An aspartate at the start of a short acidic loop was the landmark of this site on small ribosomal subunit protein bS20 from Chloroflexota. The helices flanking the loop offered small and hydrophobic side chains bordered by lysines. The binder was an antibody Fv. All structures and binding effects described here were computed, and none was measured.

Target sequence: MPAEKAHRRSKTKQLHNHSIMSETRTIVSAAKKAIASDEDTEQVQSLVNKAVQQLDKVAGKKLMHKNTAARSKSRLIASAKSATK

Starting Fv: VH: DVQLQESGPSLVKPSQTLSLTCSVTGDSISRRKWSWIRKFPGNRLEYMGFVKDDGDTGYNPSLKSRISITRDTSKNQYYLDLNSVTTEDTATYYCANNRRNYWGQGTLVTVSA VL: DIVLTQSPATLSVTPGNSVSLSCRASQSVKIFLHWYQQKSHESPRLLIKYGFALLSGIPSRFSGSGSGTDFTLSINSVETEDFGMYFCQQSYSEPPTFGGGTKLEIK

The two are predicted to dock like this:
Amino acid sequence: MPAEKAHRRSKTKQLHNHSIMSETRTIVSAAKKAIASDEDTEQVQSLVNKAVQQLDKVAGKKLMHKNTAARSKSRLIASAKSATK
Amino acid sequence: DVQLQESGPSLVKPSQTLSLTCSVTGDSISRRKWSWIRKFPGNRLEYMGFVKDDGDTGYNPSLKSRISITRDTSKNQYYLDLNSVTTEDTATYYCANNRRNYWGQGTLVTVSA
Amino acid sequence: DIVLTQSPATLSVTPGNSVSLSCRASQSVKIFLHWYQQKSHESPRLLIKYGFALLSGIPSRFSGSGSGTDFTLSINSVETEDFGMYFCQQSYSEPPTFGGGTKLEIK
Repeated sequence: MPAEKAHRRSKTKQLHNHSIMSETRTIVSAAKKAIASDEDTEQVQSLVNKAVQQLDKVAGKKLMHKNTAARSKSRLIASAKSATK
Repeated sequence: DVQLQESGPSLVKPSQTLSLTCSVTGDSISRRKWSWIRKFPGNRLEYMGFVKDDGDTGYNPSLKSRISITRDTSKNQYYLDLNSVTTEDTATYYCANNRRNYWGQGTLVTVSA
Repeated sequence: DIVLTQSPATLSVTPGNSVSLSCRASQSVKIFLHWYQQKSHESPRLLIKYGFALLSGIPSRFSGSGSGTDFTLSINSVETEDFGMYFCQQSYSEPPTFGGGTKLEIK
């Protein structure tokens, strides 16, 4: 009974964490695509800001190492700057 | 401000080539992706194709055998040629950079004998 | 091609009321779904990008939500200037495609 409850809770948490990571990968990918395309600067920045928020969220939940998240944010921000006028 | 304006004939006979010009002011066409989009009677929109900053094009597969999009950077214009038209090609044609919300006013082209 | 199905086809509303417009994609477009407004005798006007991002100059009564296959455009307290056609458009897969539109009209 305790083991069944612990197993069910662990599986639920695993599915939730996969969903958060999937959402984060989607938003980061979308930000990269927007930077590489002919998008207006304000719209690119809106999507980059959302991606940064998601990266901070997954690092805070320890779903991504803080150094990996920091590197991803830094690269994304730098790419956005070099693509803007 | 960026402005786009379509020009060309308003009436084309079946089997002929529909040719339109988009004149762009306020931005260089060599820096952007420029598209043709048409709206049929009944409000259906169709993305026809584009020409990019490097001169590459991409076309809707439904039109690929009939469509050509070209540009003249010295005139800051880009063009649509649609071959072998039928009455089903009757539509309002827009030149656009829709991602940046740049649109021409649209030009109605009627294909009729 | 990714098919976008908009519903309802026509939506009659009294000014001051709120509405929601649906766009459903035949396969996931992730967040690459955009909303346009087209009033009579005007060119299309981009309202929302990426399902959620409101363009500068668009009234805050407009909002967008959804991802994957199900997207919603909401207008809180519809004004008379809001009547016209609304189209969704995906940019996830080539070729880009548009929905069939929803006509927003006065009740």

Numbering runs sequentially along each chain, with antibody residues marked heavy or light. At the start, heavy Arg32 and Arg100 formed salt bridges with that aspartate, target Asp38, and heavy Asn97 hydrogen-bonded to it. The light chain covered the helices and reached target Glu39 through Lys49 and Tyr50. Each mutant was built on, and compared with, the best design so far, called the working design.

Light Lys49Glu/Phe52Leu was expected to be a weaker binder. Light Lys49, a framework residue, had formed a salt bridge with target Glu39 and rested against Gln43, while light Phe52 lay on target Leu47 and Lys50. The mutant could not be placed reliably, but like charges facing each other and a smaller hydrophobic surface were both plausible costs.

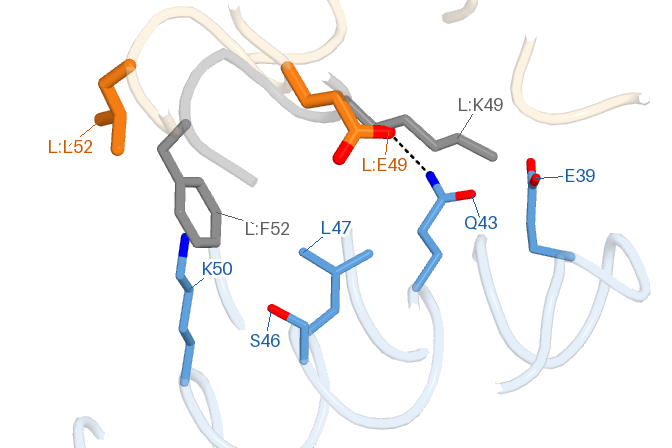
Light Lys49Glu/Phe52Leu near target Glu39, Gln43, Leu47 and Lys50, with old side chains gray, new ones orange and target residues blue. These views use one predicted model apiece and draw its polar contacts as dashes; the description keeps to bonds found in a majority of the models.

Heavy Arg31Gln/Asn97Lys also gave a weaker predicted binder. Heavy Arg31 had no lasting contact, whereas heavy Asn97 in CDR-H3 hydrogen-bonded to target Asp38. Lysine offered a complementary charge but may have been too long for that spot. With no dependable pose, this remained a guess.

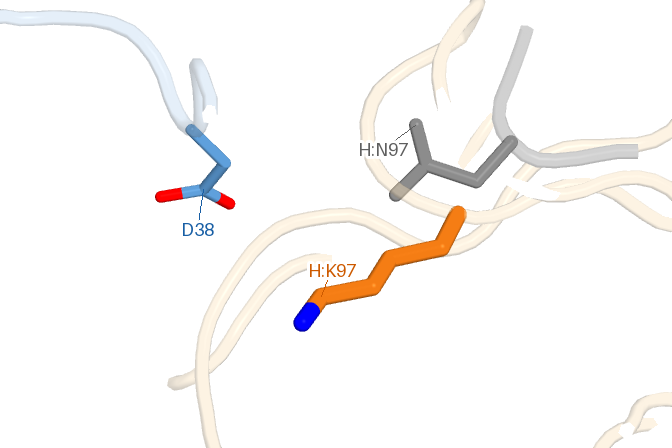
Heavy Asn97Lys beside target Asp38.

With heavy Arg100Lys and light Ala53Gly, a weaker binder was expected. Heavy Arg100 had bridged target Asp38 and Asp40 and hydrogen-bonded to the Glu39 backbone, while light Ala53 only grazed target Gln43 and Ser46. The new contacts were uncertain. Lysine kept the charge but lacked the broad guanidinium group that can serve several acceptors at once, and glycine may also have loosened CDR-L2.

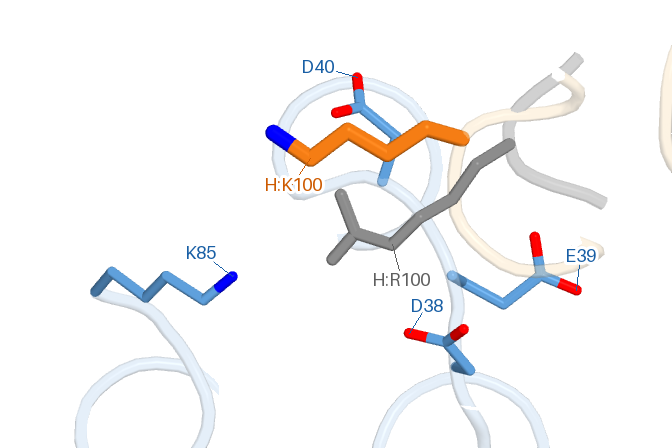
Heavy Arg100Lys, laid onto the earlier pose, with target Asp38, Glu39 and Asp40.

Light Ala53Arg alone was expected to make a weaker binder. A methyl group at the edge of target Gln43 and Ser46 became a long, charged side chain, and no clear binding arrangement emerged. Arginine may have been hard to accommodate against this face of the helix.

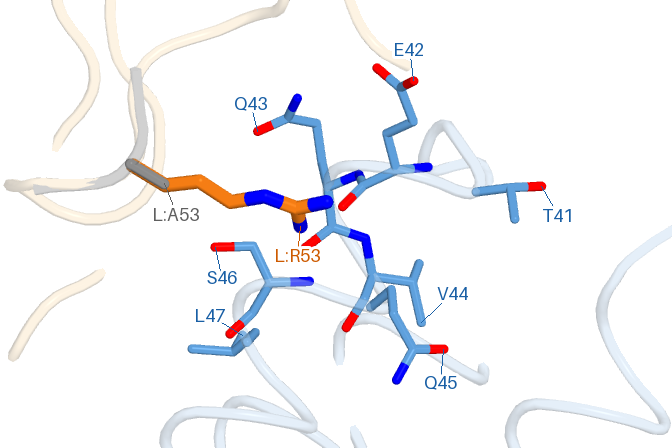
Light Ala53Arg, overlaid on the earlier pose, near target Glu42, Gln43, Ser46 and Leu47.

For heavy Arg31Leu/Arg32Glu, the expectation was a far weaker binder. Heavy Arg31 had made no consistent contact, but its CDR-H1 neighbor Arg32 was paired with target Asp38. Although the mutant's position was unresolved, turning that attraction into repulsion was the likeliest explanation.

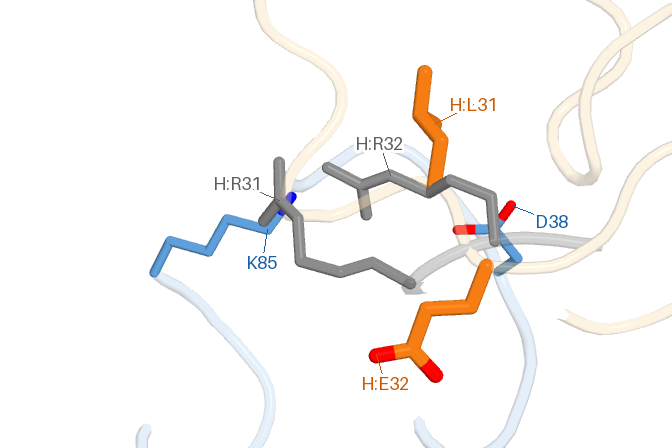
Heavy Arg31Leu/Arg32Glu, laid onto the earlier pose, with target Asp38 and Lys85.

Heavy Lys33Leu/Asn97Lys was expected to be a weaker binder. Heavy Lys33 had brushed target Asp38, and the edits removed its charge along with the hydrogen-bonding amide of heavy Asn97. The model gave no trustworthy placement. Both mutants containing heavy Lys97 had now lost ground, which cast suspicion on that edit without isolating it.

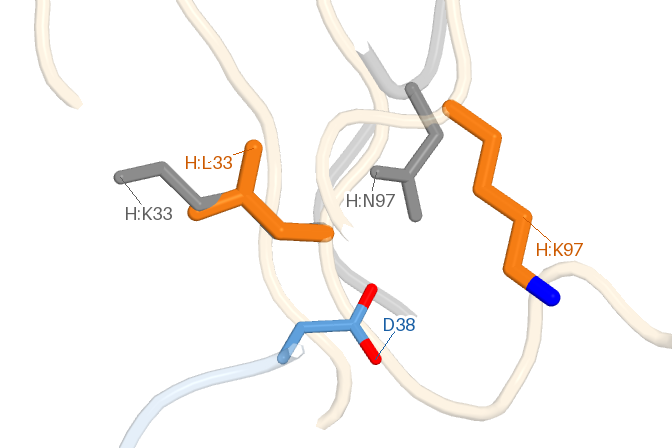
Heavy Lys33Leu/Asn97Lys around target Asp38, overlaid on the earlier pose.

Heavy Arg99Pro/Arg100Pro produced a weaker predicted binder. Heavy Arg99 had hydrogen-bonded to target Ser37, next to the hold of heavy Arg100 on the acidic loop. Prolines could supply neither charge nor hydrogen-bond donors and may have reshaped CDR-H3, though no firm pose was available to show it.

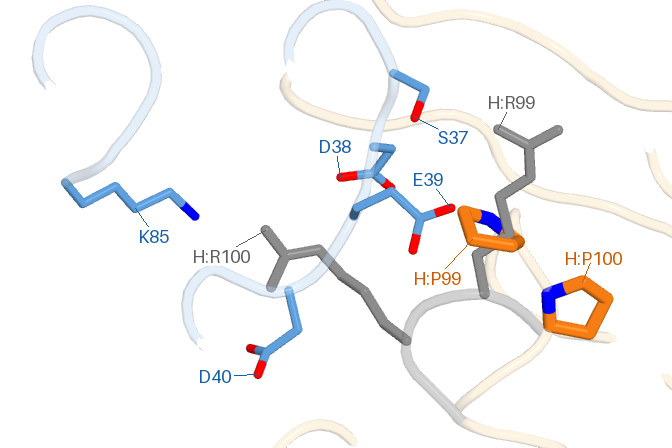
Heavy Arg99Pro/Arg100Pro, laid onto the earlier pose, beside target Ser37, Asp38, Glu39 and Asp40.

A weaker binder was likewise expected from light Leu55Met. The CDR-L2 leucine had sat against target Gln43, and where methionine would lie was unclear. Since both are hydrophobic, the compact, branched shape of leucine may have mattered.

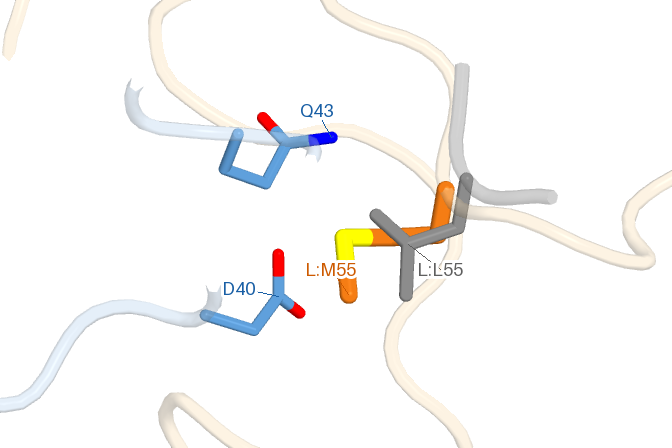
Light Leu55Met near target Asp40 and Gln43.

Light Phe52Leu/Ser91Arg was expected to be a weaker binder too. The ring covering target Leu47 and Lys50 was again removed, and light Ser91, which just reached target Lys33, became large and positive. Lost packing or repulsion from that lysine could each have contributed, and the uncertain pose did not separate them. The starting Fv was still the working design.

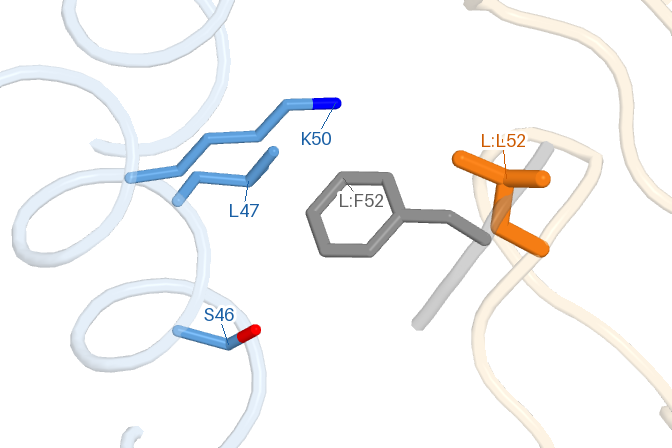
Light Phe52Leu facing target Ser46, Leu47 and Lys50.

Light Phe32Glu/Tyr92His was expected to be a stronger binder and became the working design. In CDR-L1, light Phe32 had lain against target Ala30 and Lys33. Glutamate gave up the alanine contact but stayed against the lysine and formed a salt bridge with it. Light His92, like the tyrosine before it, only skimmed target Lys33. The new charge pair was the probable source of the gain, although neither edit was tested alone.

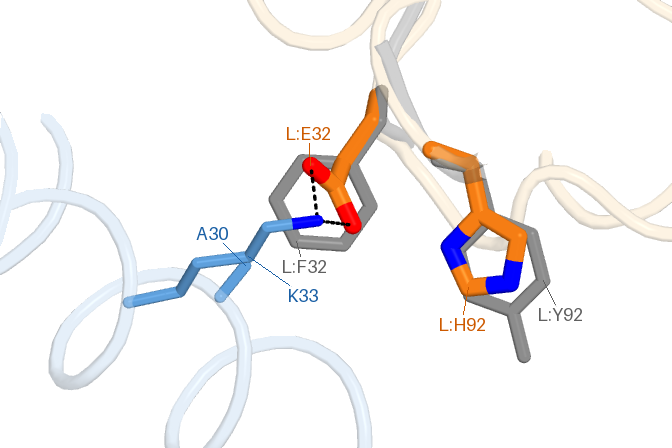
Light Phe32Glu/Tyr92His with target Ala30 and Lys33.

Heavy Lys33Met with light Tyr50Ser gave a far weaker predicted binder. In the working design, heavy Lys33 made a backbone hydrogen bond with target Asp38, and light Tyr50 hydrogen-bonded to target Glu39 while packing against it and Leu47. The mutant had no reliable pose. Serine was probably too short to do either job of the tyrosine, and methionine removed a positive charge near the acidic loop.

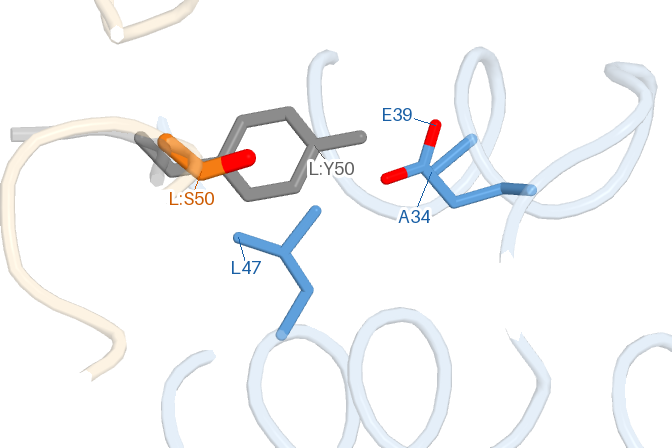
Light Tyr50Ser, overlaid on the earlier pose, with target Ala34, Glu39 and Leu47.

Heavy Arg100His with light Tyr50Phe was expected to be a much weaker binder. Phenylalanine kept the ring but lacked the hydroxyl for target Glu39. Histidine, shorter than arginine and mostly neutral, was unlikely to retain the salt bridges to target Asp38 and Asp40. No convincing pose was found, and both losses could have weakened the grip on the loop.

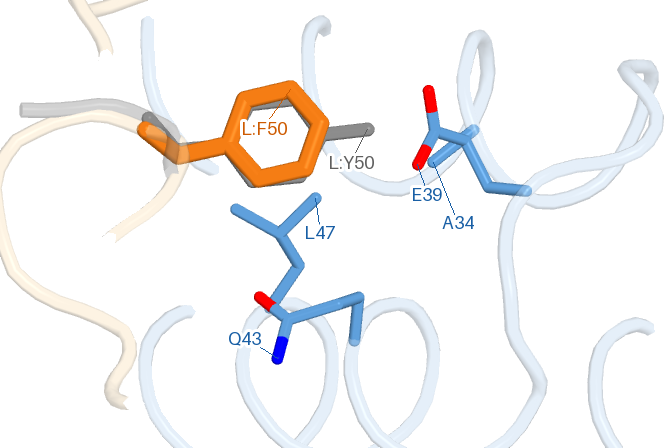
Light Tyr50Phe near target Ala34, Glu39, Gln43 and Leu47.

From heavy Arg99Gln with light Phe52Arg, a far weaker binder was expected. Heavy Arg99 by then only brushed target Ser37, Asp38 and Glu39, whereas light Phe52 still covered target Leu47 and Lys50. Replacing that ring with a positive charge beside a lysine seemed the larger cost, though the mutant's contacts could not be established.

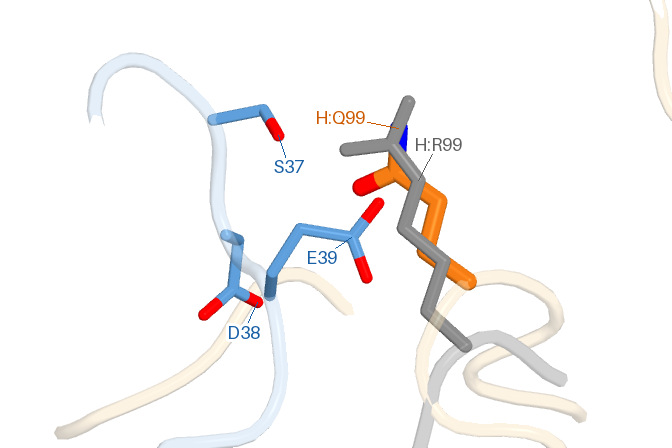
Heavy Arg99Gln beside target Ser37, Asp38 and Glu39.

Light Ala53Leu was expected to yield a stronger binder and was carried forward. Where alanine had scarcely reached target Gln43 and Ser46, leucine packed against Ser46 and Leu47. Given the earlier result with arginine, the position appeared to reward moderate hydrophobic bulk over length and charge. Elsewhere, heavy Lys33 settled against target Asp38, light Ser91 gained a backbone hydrogen bond with target Lys33, and heavy Arg100 lost its salt bridge to target Asp40.

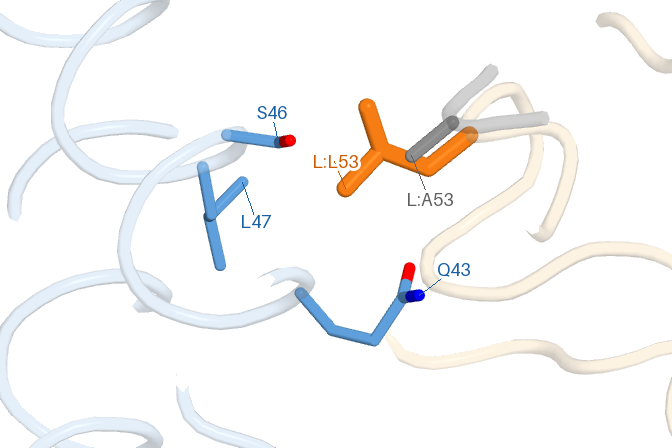
Light Ala53Leu with target Gln43, Ser46 and Leu47.

Heavy Arg99Asn with light Pro95Ile was expected to be a stronger binder, and both edits were kept. Heavy Arg99 had come to rest on target Glu39 in a salt bridge, while asparagine only grazed target Asp38, Glu39 and Gln43. Light position 95 made no lasting contact before or after. Light Lys30 also lost its packing on target Thr26, and light Ser91 its recent hydrogen bond. The contacts did not explain this gain.

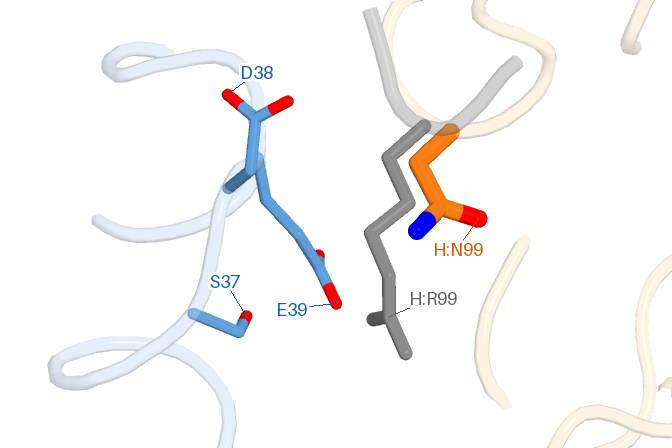
Heavy Arg99Asn near target Ser37, Asp38 and Glu39.

The best design overall carried heavy Arg99Asn and light Phe32Glu/Ala53Leu/Tyr92His/Pro95Ile. It was expected to be a far stronger binder than the starting Fv, with moderate confidence in its modelled interface.

Final Fv: VH: DVQLQESGPSLVKPSQTLSLTCSVTGDSISRRKWSWIRKFPGNRLEYMGFVKDDGDTGYNPSLKSRISITRDTSKNQYYLDLNSVTTEDTATYYCANNNRNYWGQGTLVTVSA VL: DIVLTQSPATLSVTPGNSVSLSCRASQSVKIELHWYQQKSHESPRLLIKYGFLLLSGIPSRFSGSGSGTDFTLSINSVETEDFGMYFCQQSHSEIPTFGGGTKLEIK

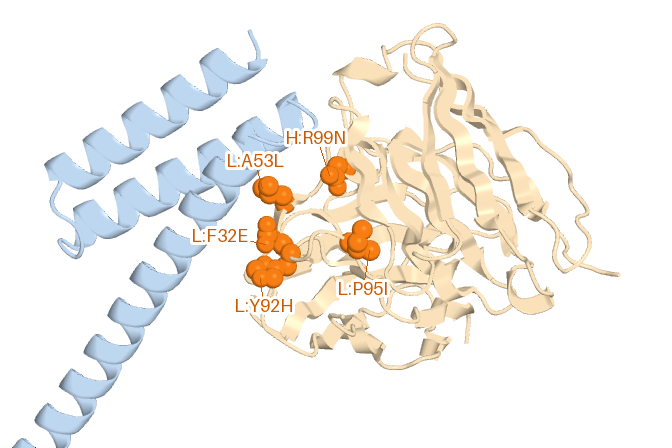
The final complex, with the target pale blue, the binder pale orange and side chains that differ from the start shown as orange spheres.

Taken together, the predictions favored positive charge and hydrogen-bond donors around the acidic loop. Target Asp38 was held by heavy Arg32, Asn97 and Arg100 and by a backbone hydrogen bond involving heavy Lys33, while target Glu39 paired with light Lys49 and Tyr50. Mutants that put acids opposite this loop or replaced heavy Asn97, heavy Arg100 or light Tyr50 all fared worse, although always with another edit present. Heavy position 99 did not need to be arginine.

On the helices, the predictions favored an acid at light 32 facing target Lys33, with hydrophobic cover alongside: light Ile31 on target Thr26, Ile27 and Ala30, light Phe52 on target Leu47 and Lys50, light Leu53 on target Ser46 and Leu47, and light Leu55 on target Gln43. Single edits supported leucine at light 53 and 55 and argued against arginine at the former and methionine at the latter. Less directly, the paired edits argued against giving up the aromatic ring at light 52.